Engineer: The target is the tail tubular protein, with this sequence: MMPQMDKVTVFNQALAQFGDREYVKGSPAGRTVDLWWPTVLREALLFGAWTWATKRVEMDRSVMRHPIPDDCLRVLYVGADLFRIEGRDLVVERYGKRAAGTDKLVVDYLSDEVARSEVLPDHSPFFIKGVVFLLAGRCALKLASSPQLAAALEAQGEAFLSKALYWDTCQHSSNDQDPLTEILSSSIF

The starting minibinder is: SLVRRLLRVAARVLTQQELRAVVRELEREGGRPSAESVKEAIRRVGVSSLLSRILDPLFEFPIAQ

A model of the two together, with the target as the first chain:
């Protein structure tokens, strides 16, 4: 099987921004990395609608209130004319026309499965680099006492995440049930 | 086109409702949208400056398609 990028490799790369430190659980640097890791990974996931983190579910059109899946970080697409998010519920106020090929409500959402499993997307090296630098940036105030370094590392992380998002966008074909299809149906295009 | 590529990327960052609001803003202004008018519509919808920072560099990286 192909090896997966593990979190300790990411930790070591982040700590390398502060010299040749290695991750040691329980050390001061290790505790700092462990503190920020779960937050940073979710922040990177929320950076955009990654195709590899997107799940699709079909919901009952006969009711107006639907529980949002437990792993949902963000609702990405709802195949209804008018809706709102109320806590952990999706409330459809107007369904509108049914999508072709189904009598269900289609909902796409961003899943936190990557964060729960800690199986990183090895096929997206720019995403992984983005996470490395974002983690280093979050750690920089504690480990280097430098808000300037923190800001620079965070900016580098965001730049790599932007690159990753662009490549993810370019590799994905549009489909009938996404926000871009709605946009392209507007008469202004 | 550059406008279409901008919107494809924006759709990965903006919520569905924000994206719908951007389209309504562009329709209200009239005319053929440009990259600048799309970015201005995004600003008028009231999305955070973080989203503007994310979107602005994407079109200087990588090769346009």
């Amino acid at each position: 099987m192909m090896p997966q990028m593990d979190k300790v490799t990411v930790f070591n790369q982040a700590l390398a921004q502060f010299g040749d430190r290695e991750y040691v659980k329980g050390s001061p640097a290790g505790r700092t990395v462990d503190l920020w890791w779960p937050t940073v990974l979710r922040e990177a996931l929320l950076f955009g609608a990654w195709t590899w983190a997107t799940k699709r579910v079909e919901m009952d059109r006969s009711v107006m209130r639907h529980p949002i899946p437990d792993d949902c970080l963000r609702v990405l697409y709802v195949g209804a004319d008018l809706f709102r998010i109320e806590g952990r519920d999706l409330v459809v106020e107007r369904y509108g026309k049914r999508a072709a090929g189904t009598d269900k409500l289609v909902v796409d959402y961003l899943s936190d499965e990557v964060a729960r499993s800690e199986v990183l997307p090895d096929h997206s090296p720019f995403f992984i680099k983005g996470v490395v630098f974002l983690l280093a940036g979050r750690c920089a105030l504690k480990l280097a006492s430098s808000p300037q370094l923190a800001a620079a590392l965070e900016a580098q992380g965001e730049a790599f995440l932007s690159k990753a998002l662009y490549w993810d966008t370019c590799q994905h074909s549009s489909n009938d049930q996404d926000p871009l299809t709605e946009i392209l149906s507007s008469s202004i295009f | 086109s550059l406008v279409r590529r901008l919107l494809r990327v924006a759709a990965r960052v903006l919520t569905q409702q924000e994206l719908r609001a951007v389209v309504r803003e562009l329709e209200r202004e009239g005319g053929r949208p440009s990259a600048e008018s799309v970015k201005e519509a995004i600003r008028r919808v009231g999305v955070s400056s973080l989203l503007s920072r994310i979107l602005d560099p994407l079109f200087e990286f990588p090769i346009a398609q």

Analyst: All structures and outcomes here are computed rather than measured, with each effect judged by comparing predicted interfaces.

Engineer: What does Q16H do to the binder?

Analyst: Gln16, in binder helix 2, rests against target Tyr77, Val78 and Phe83 and hydrogen-bonds to the Val78 backbone. With histidine, predicted affinity decreases sharply. The mutant has no reliable bound pose, possibly because a rigid ring cannot reproduce the hydrogen bond of glutamine's flexible amide.

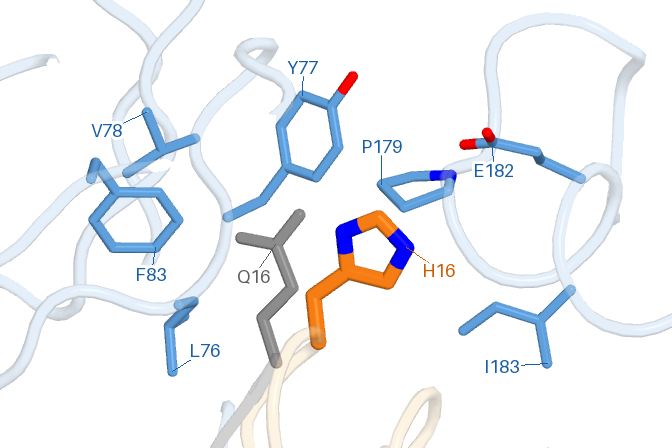
Q16H near target Tyr77, Val78 and Phe83, with the old side chain gray, the new one orange and target residues blue. Only one of the repeated predictions is pictured each time, with dashes for its possible hydrogen bonds; the text goes by what most predictions agree on, which may be fewer bonds.

Engineer: And R20L, a turn further along that helix?

Analyst: Arg20 hydrogen-bonds to the backbone of target Ala80 and Asp81. The edit is computed to be unfavorable. Leucine lies against target Ile183 instead, while binder Val23 picks up target Ser187 and binder Gln16 loses its packing against Val78. The new contacts apparently do not repay the loss of hydrogen bonds that a hydrocarbon side chain cannot make.

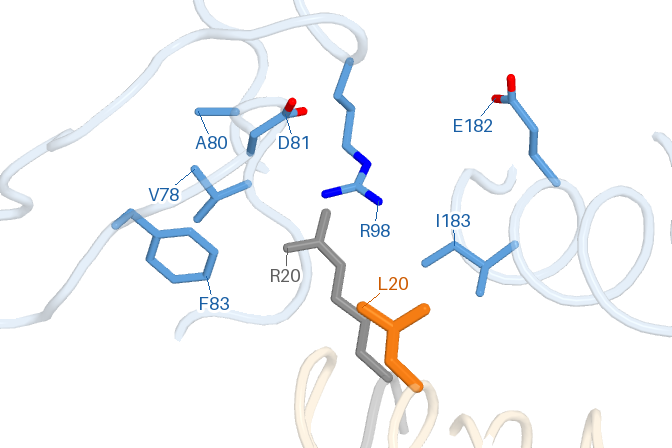
R20L with target Ala80, Asp81, Glu182 and Ile183.

Engineer: How does R12K fare?

Analyst: Arg12, in helix 1, touches target Ala49 and Leu165, forms a salt bridge with Asp168, and hydrogen-bonds to the Ala49 backbone through both its main chain and its side chain. Predicted affinity is essentially unchanged, and the parent sequence keeps arginine. Lysine preserves these interactions and also touches target Thr169, so another long, positive side chain seems able to do the same job.

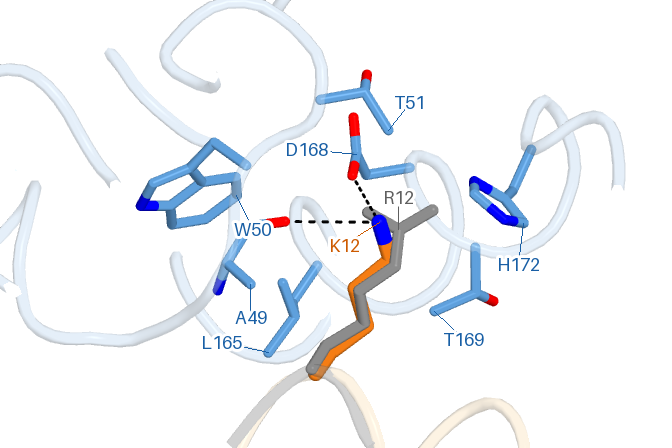
R12K beside target Ala49, Leu165, Asp168 and Thr169.

Engineer: What about Q16Y?

Analyst: This replaces the glutamine that lies against target Tyr77 and Phe83 and bonds to the Val78 backbone. It is strongly disfavored by the calculation. No dependable complex emerges, and I suspect that tyrosine is too bulky and holds its polar group in the wrong place.

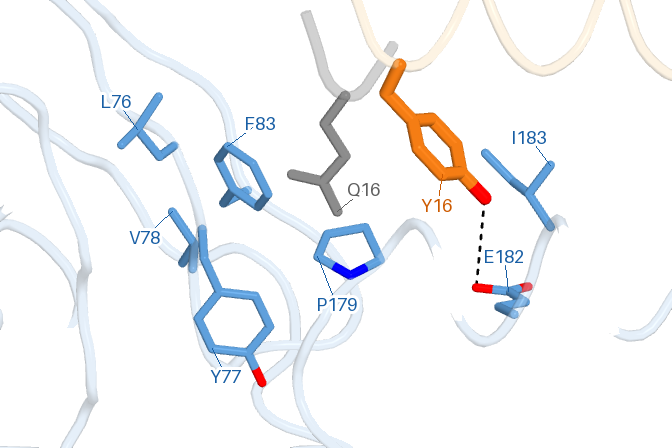
Q16Y among target Tyr77, Val78, Phe83 and Ile183.

Engineer: And Q16A, at the same position?

Analyst: The same glutamine, with its contacts to target Tyr77, Val78 and Phe83, is cut back to a methyl group. Predicted affinity decreases steeply, and the binder cannot be placed with confidence. Alanine is unlikely to clash, so excess bulk cannot be the whole explanation here. The site probably needs glutamine's particular reach and hydrogen bonding.

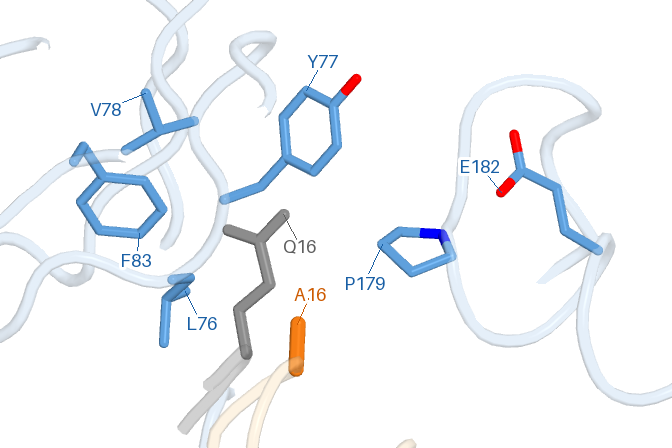
Q16A with target Leu76, Tyr77, Val78 and Phe83.

Engineer: What happens with R12I?

Analyst: Arg12 links the target's Ala49 backbone with Asp168. Isoleucine there is computed to be highly unfavorable. There is no trustworthy pose to inspect, but this side chain can supply neither a salt bridge nor a hydrogen bond, which is the likely cause.

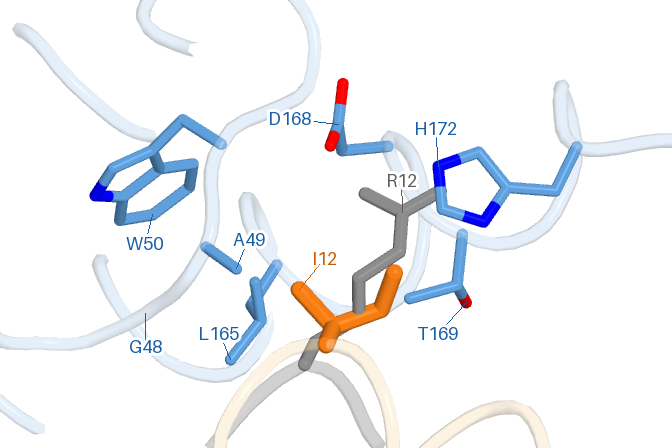
R12I near target Gly48, Ala49, Leu165 and Asp168.

Engineer: How about T15Q?

Analyst: Thr15, in the loop before helix 2, only grazes target Arg74. The mutant is disfavored by the calculation. Glutamine finds no lasting contact, binder Gln17 loses its packing against target Phe83, and binder Arg20 loses its bond to the target's Asp81 backbone. The edit may disturb the start of helix 2, since threonine often caps a helix.

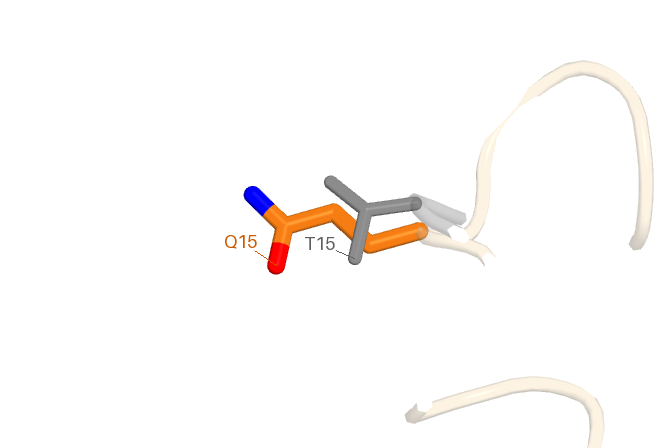
T15Q on the binder, with no target residue near enough to be drawn.

Engineer: What does R12E give?

Analyst: Arg12 pairs with target Asp168 and donates a hydrogen bond to the Ala49 backbone. With the charge reversed, predicted affinity decreases greatly. The prediction settles on no clear binding mode, plausibly because glutamate repels Asp168 and cannot act as that donor.

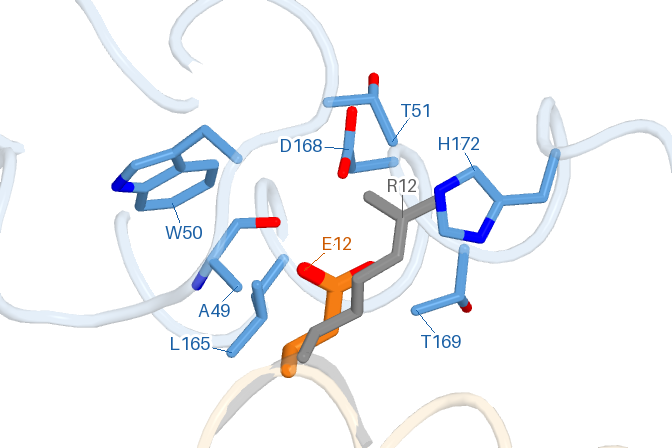
R12E alongside target Ala49, Asp168 and His172.

Engineer: And R12L?

Analyst: Besides its polar bonds, Arg12 leans on target Ala49 and Leu165. Leucine is heavily disfavored by the calculation, again without a reliable pose. Because leucine suits helices well, the trouble probably lies in the missing charge and reach, which hydrophobic packing does not appear to replace.

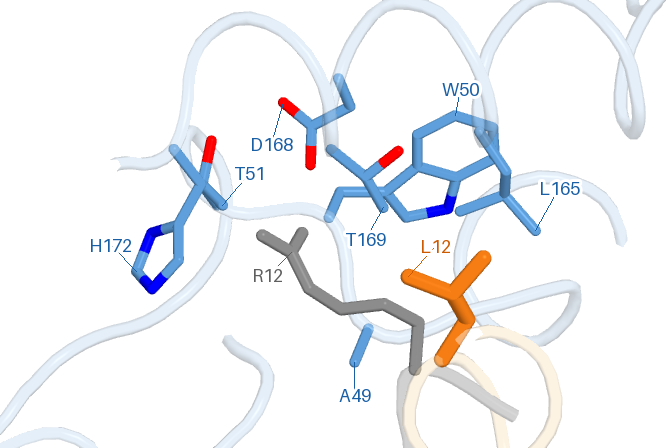
R12L with target Ala49, Leu165 and Asp168.

Engineer: What is the effect of V3K?

Analyst: Val3, early in helix 1, touches target Phe189. The edit is computed to be unfavorable. Lysine touches Phe189 too, so the contacts do not explain the result, though a charged side chain may suit this nonpolar spot less well.

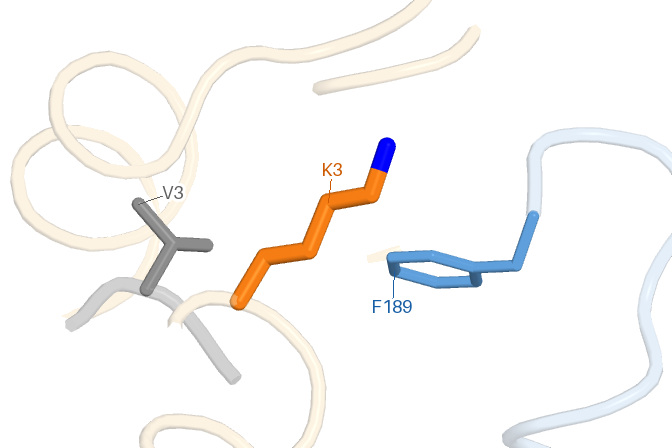
V3K next to target Phe189.

Engineer: How does P62A turn out?

Analyst: Pro62, in helix 4, has no persistent contact with the target. Predicted affinity increases, and P62A joins the parent sequence. Ala62 and binder Gln65 both meet target Tyr166, and binder Leu50 reaches target Phe47. Meanwhile, binder Gln16 gives up its packing against Val78, and binder Arg20 its bond to Ala80. Proline disrupts helical hydrogen bonding, so alanine may let this helix lie more closely along the target.

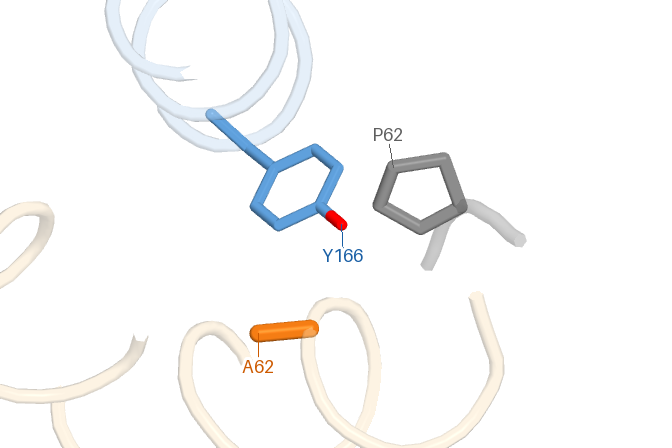
P62A by target Tyr166, with the old binder overlaid on the new pose.

Engineer: With Ala62 in place, what does Q16H do?

Analyst: Gln16 still touches target Tyr77 and Phe83 and bonds to the Val78 backbone. The mutant is computed to be very unfavorable. His16 keeps Tyr77, shifts onto target Pro179 and Ile183, and makes a backbone-to-backbone bond with Leu76. Contacts change in helix 1 as well, where binder Arg12 loses its packing against Ala49. Without the Val78 bond and the Phe83 contact, the binder seems to sit differently.

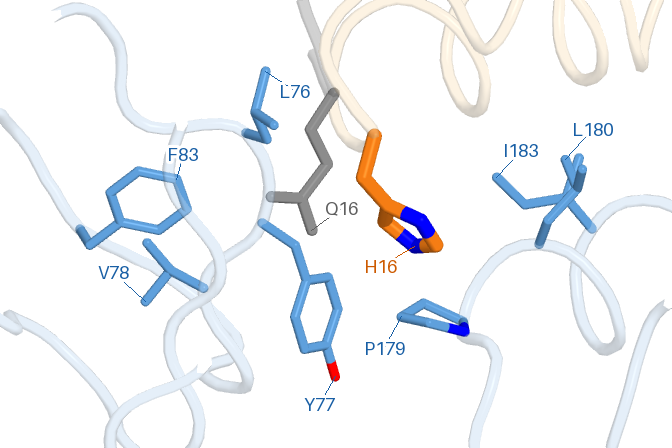
Q16H amid target Leu76, Tyr77, Pro179 and Ile183.

Engineer: And Q16R on this parent sequence?

Analyst: It replaces the same link to target Tyr77, Phe83 and the Val78 backbone. Predicted affinity decreases by a wide margin. Arginine contacts target Pro179 and Ile183 instead, and binder Leu14 loses a backbone hydrogen bond to target Arg74. Although arginine can donate hydrogen bonds, it is probably too long to take glutamine's place.

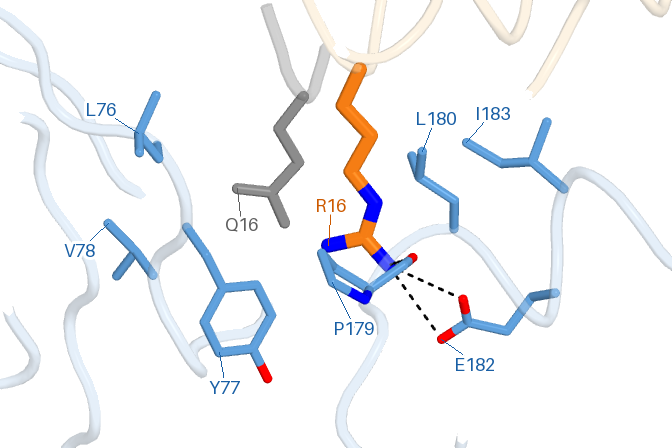
Q16R with target Tyr77, Val78, Pro179 and Ile183.

Engineer: What about F61I?

Analyst: In the parent sequence, Phe61 of helix 4 lies against target Lys163, Tyr166 and Trp167. The edit is favored by the calculation and is carried forward with P62A. Isoleucine sits against target Ser162 and Tyr166. Elsewhere, binder Arg20 regains its bond to Ala80, binder Leu7 moves from target Leu184 to Ile183, and binder Arg8 gains target Leu180 but loses a salt bridge to Asp178. The smaller hydrophobic side chain may fit the target helix better, though these scattered changes leave the cause uncertain.

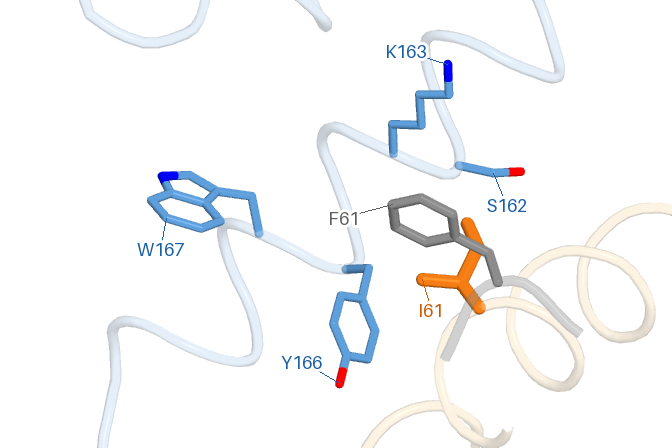
F61I beside target Ser162, Lys163, Tyr166 and Trp167.

Engineer: How does Q16H behave alongside Ile61 and Ala62?

Analyst: Here Gln16 hydrogen-bonds to target Glu182 as well as the Val78 backbone, and touches Tyr77 and Phe83. Histidine is strongly disfavored by the calculation. It again contacts target Tyr77, Pro179 and Ile183 and pairs backbones with Leu76, while binder Gln17 loses its bond to the Phe83 backbone. The preference for glutamine therefore looks local, since it persists through the changes in helix 4.

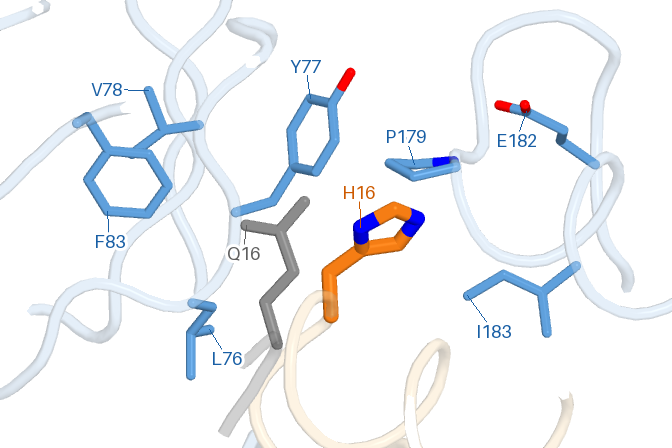
Q16H near target Tyr77, Val78, Phe83 and Glu182.

Engineer: What comes of T15S?

Analyst: Thr15 makes only glancing contact with target Arg74. Predicted affinity stays about level, so the parent sequence retains threonine. Serine has no stable target contact. That it is tolerated where glutamine is not suggests that a small hydroxyl side chain supports the binder's own shape here.

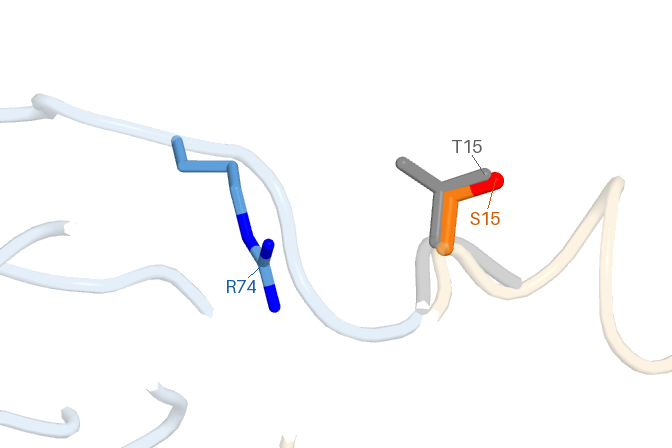
T15S with target Arg74.

Engineer: And L58F?

Analyst: Leu58, in helix 4, nestles against target Ser162, Leu165 and Tyr166. The edit is computed to be highly unfavorable. Phenylalanine keeps only Tyr166, and binder Arg8 trades target Leu180 and its bond to the Thr169 backbone for a bond to Ser174. The ring is probably too large for leucine's niche and shifts the binder.

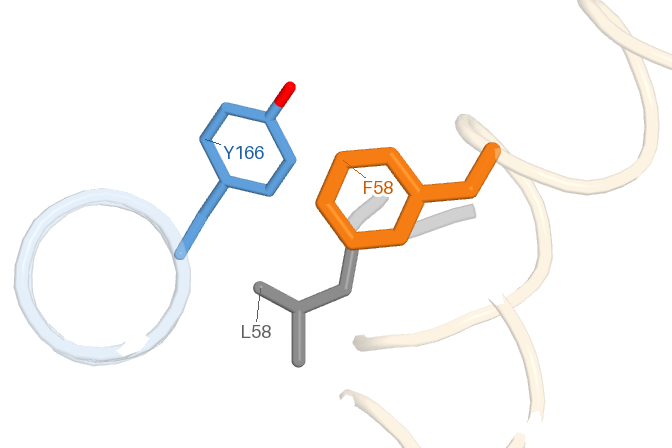
L58F at target Tyr166, with the old binder superimposed on the new pose.

Engineer: Which design comes out best overall?

Analyst: The F61I/P62A mutant, which is computed to be far more favorable than the start and has a confidently predicted interface. Its sequence is: SLVRRLLRVAARVLTQQELRAVVRELEREGGRPSAESVKEAIRRVGVSSLLSRILDPLFEIAIAQ

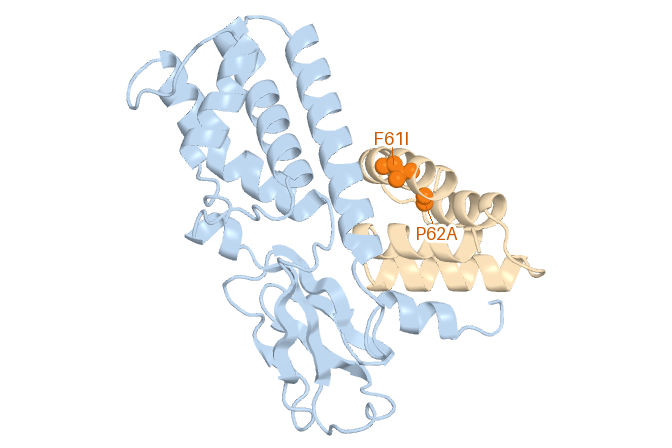
The whole final complex, with the target pale blue, the binder pale orange and the side chains changed by F61I/P62A as orange spheres.

Engineer: So what does this target want from a binder?

Analyst: The predictions favor polar anchors at binder positions 12 and 16. Position 12 needs a long, positive side chain, arginine or lysine, to reach target Asp168 and the Ala49 backbone. Position 16 prefers glutamine, bonded to the target's Val78 backbone, over every replacement tried. Arginine at 20 adds bonds to the backbone of target Ala80 and Asp81.

Along the target helix bearing Ser162 and Tyr166, they favor aliphatic side chains: leucine at 58, isoleucine at 61 and alanine at 62. Valine suits position 3 beside target Phe189, and threonine or serine suits the loop at 15.

The calculations argue against isoleucine, leucine or glutamate at 12, and against histidine, tyrosine, alanine or arginine at 16. They also disfavor lysine at 3, glutamine at 15, leucine at 20, proline at 62, and phenylalanine at 61 or, above all, at 58.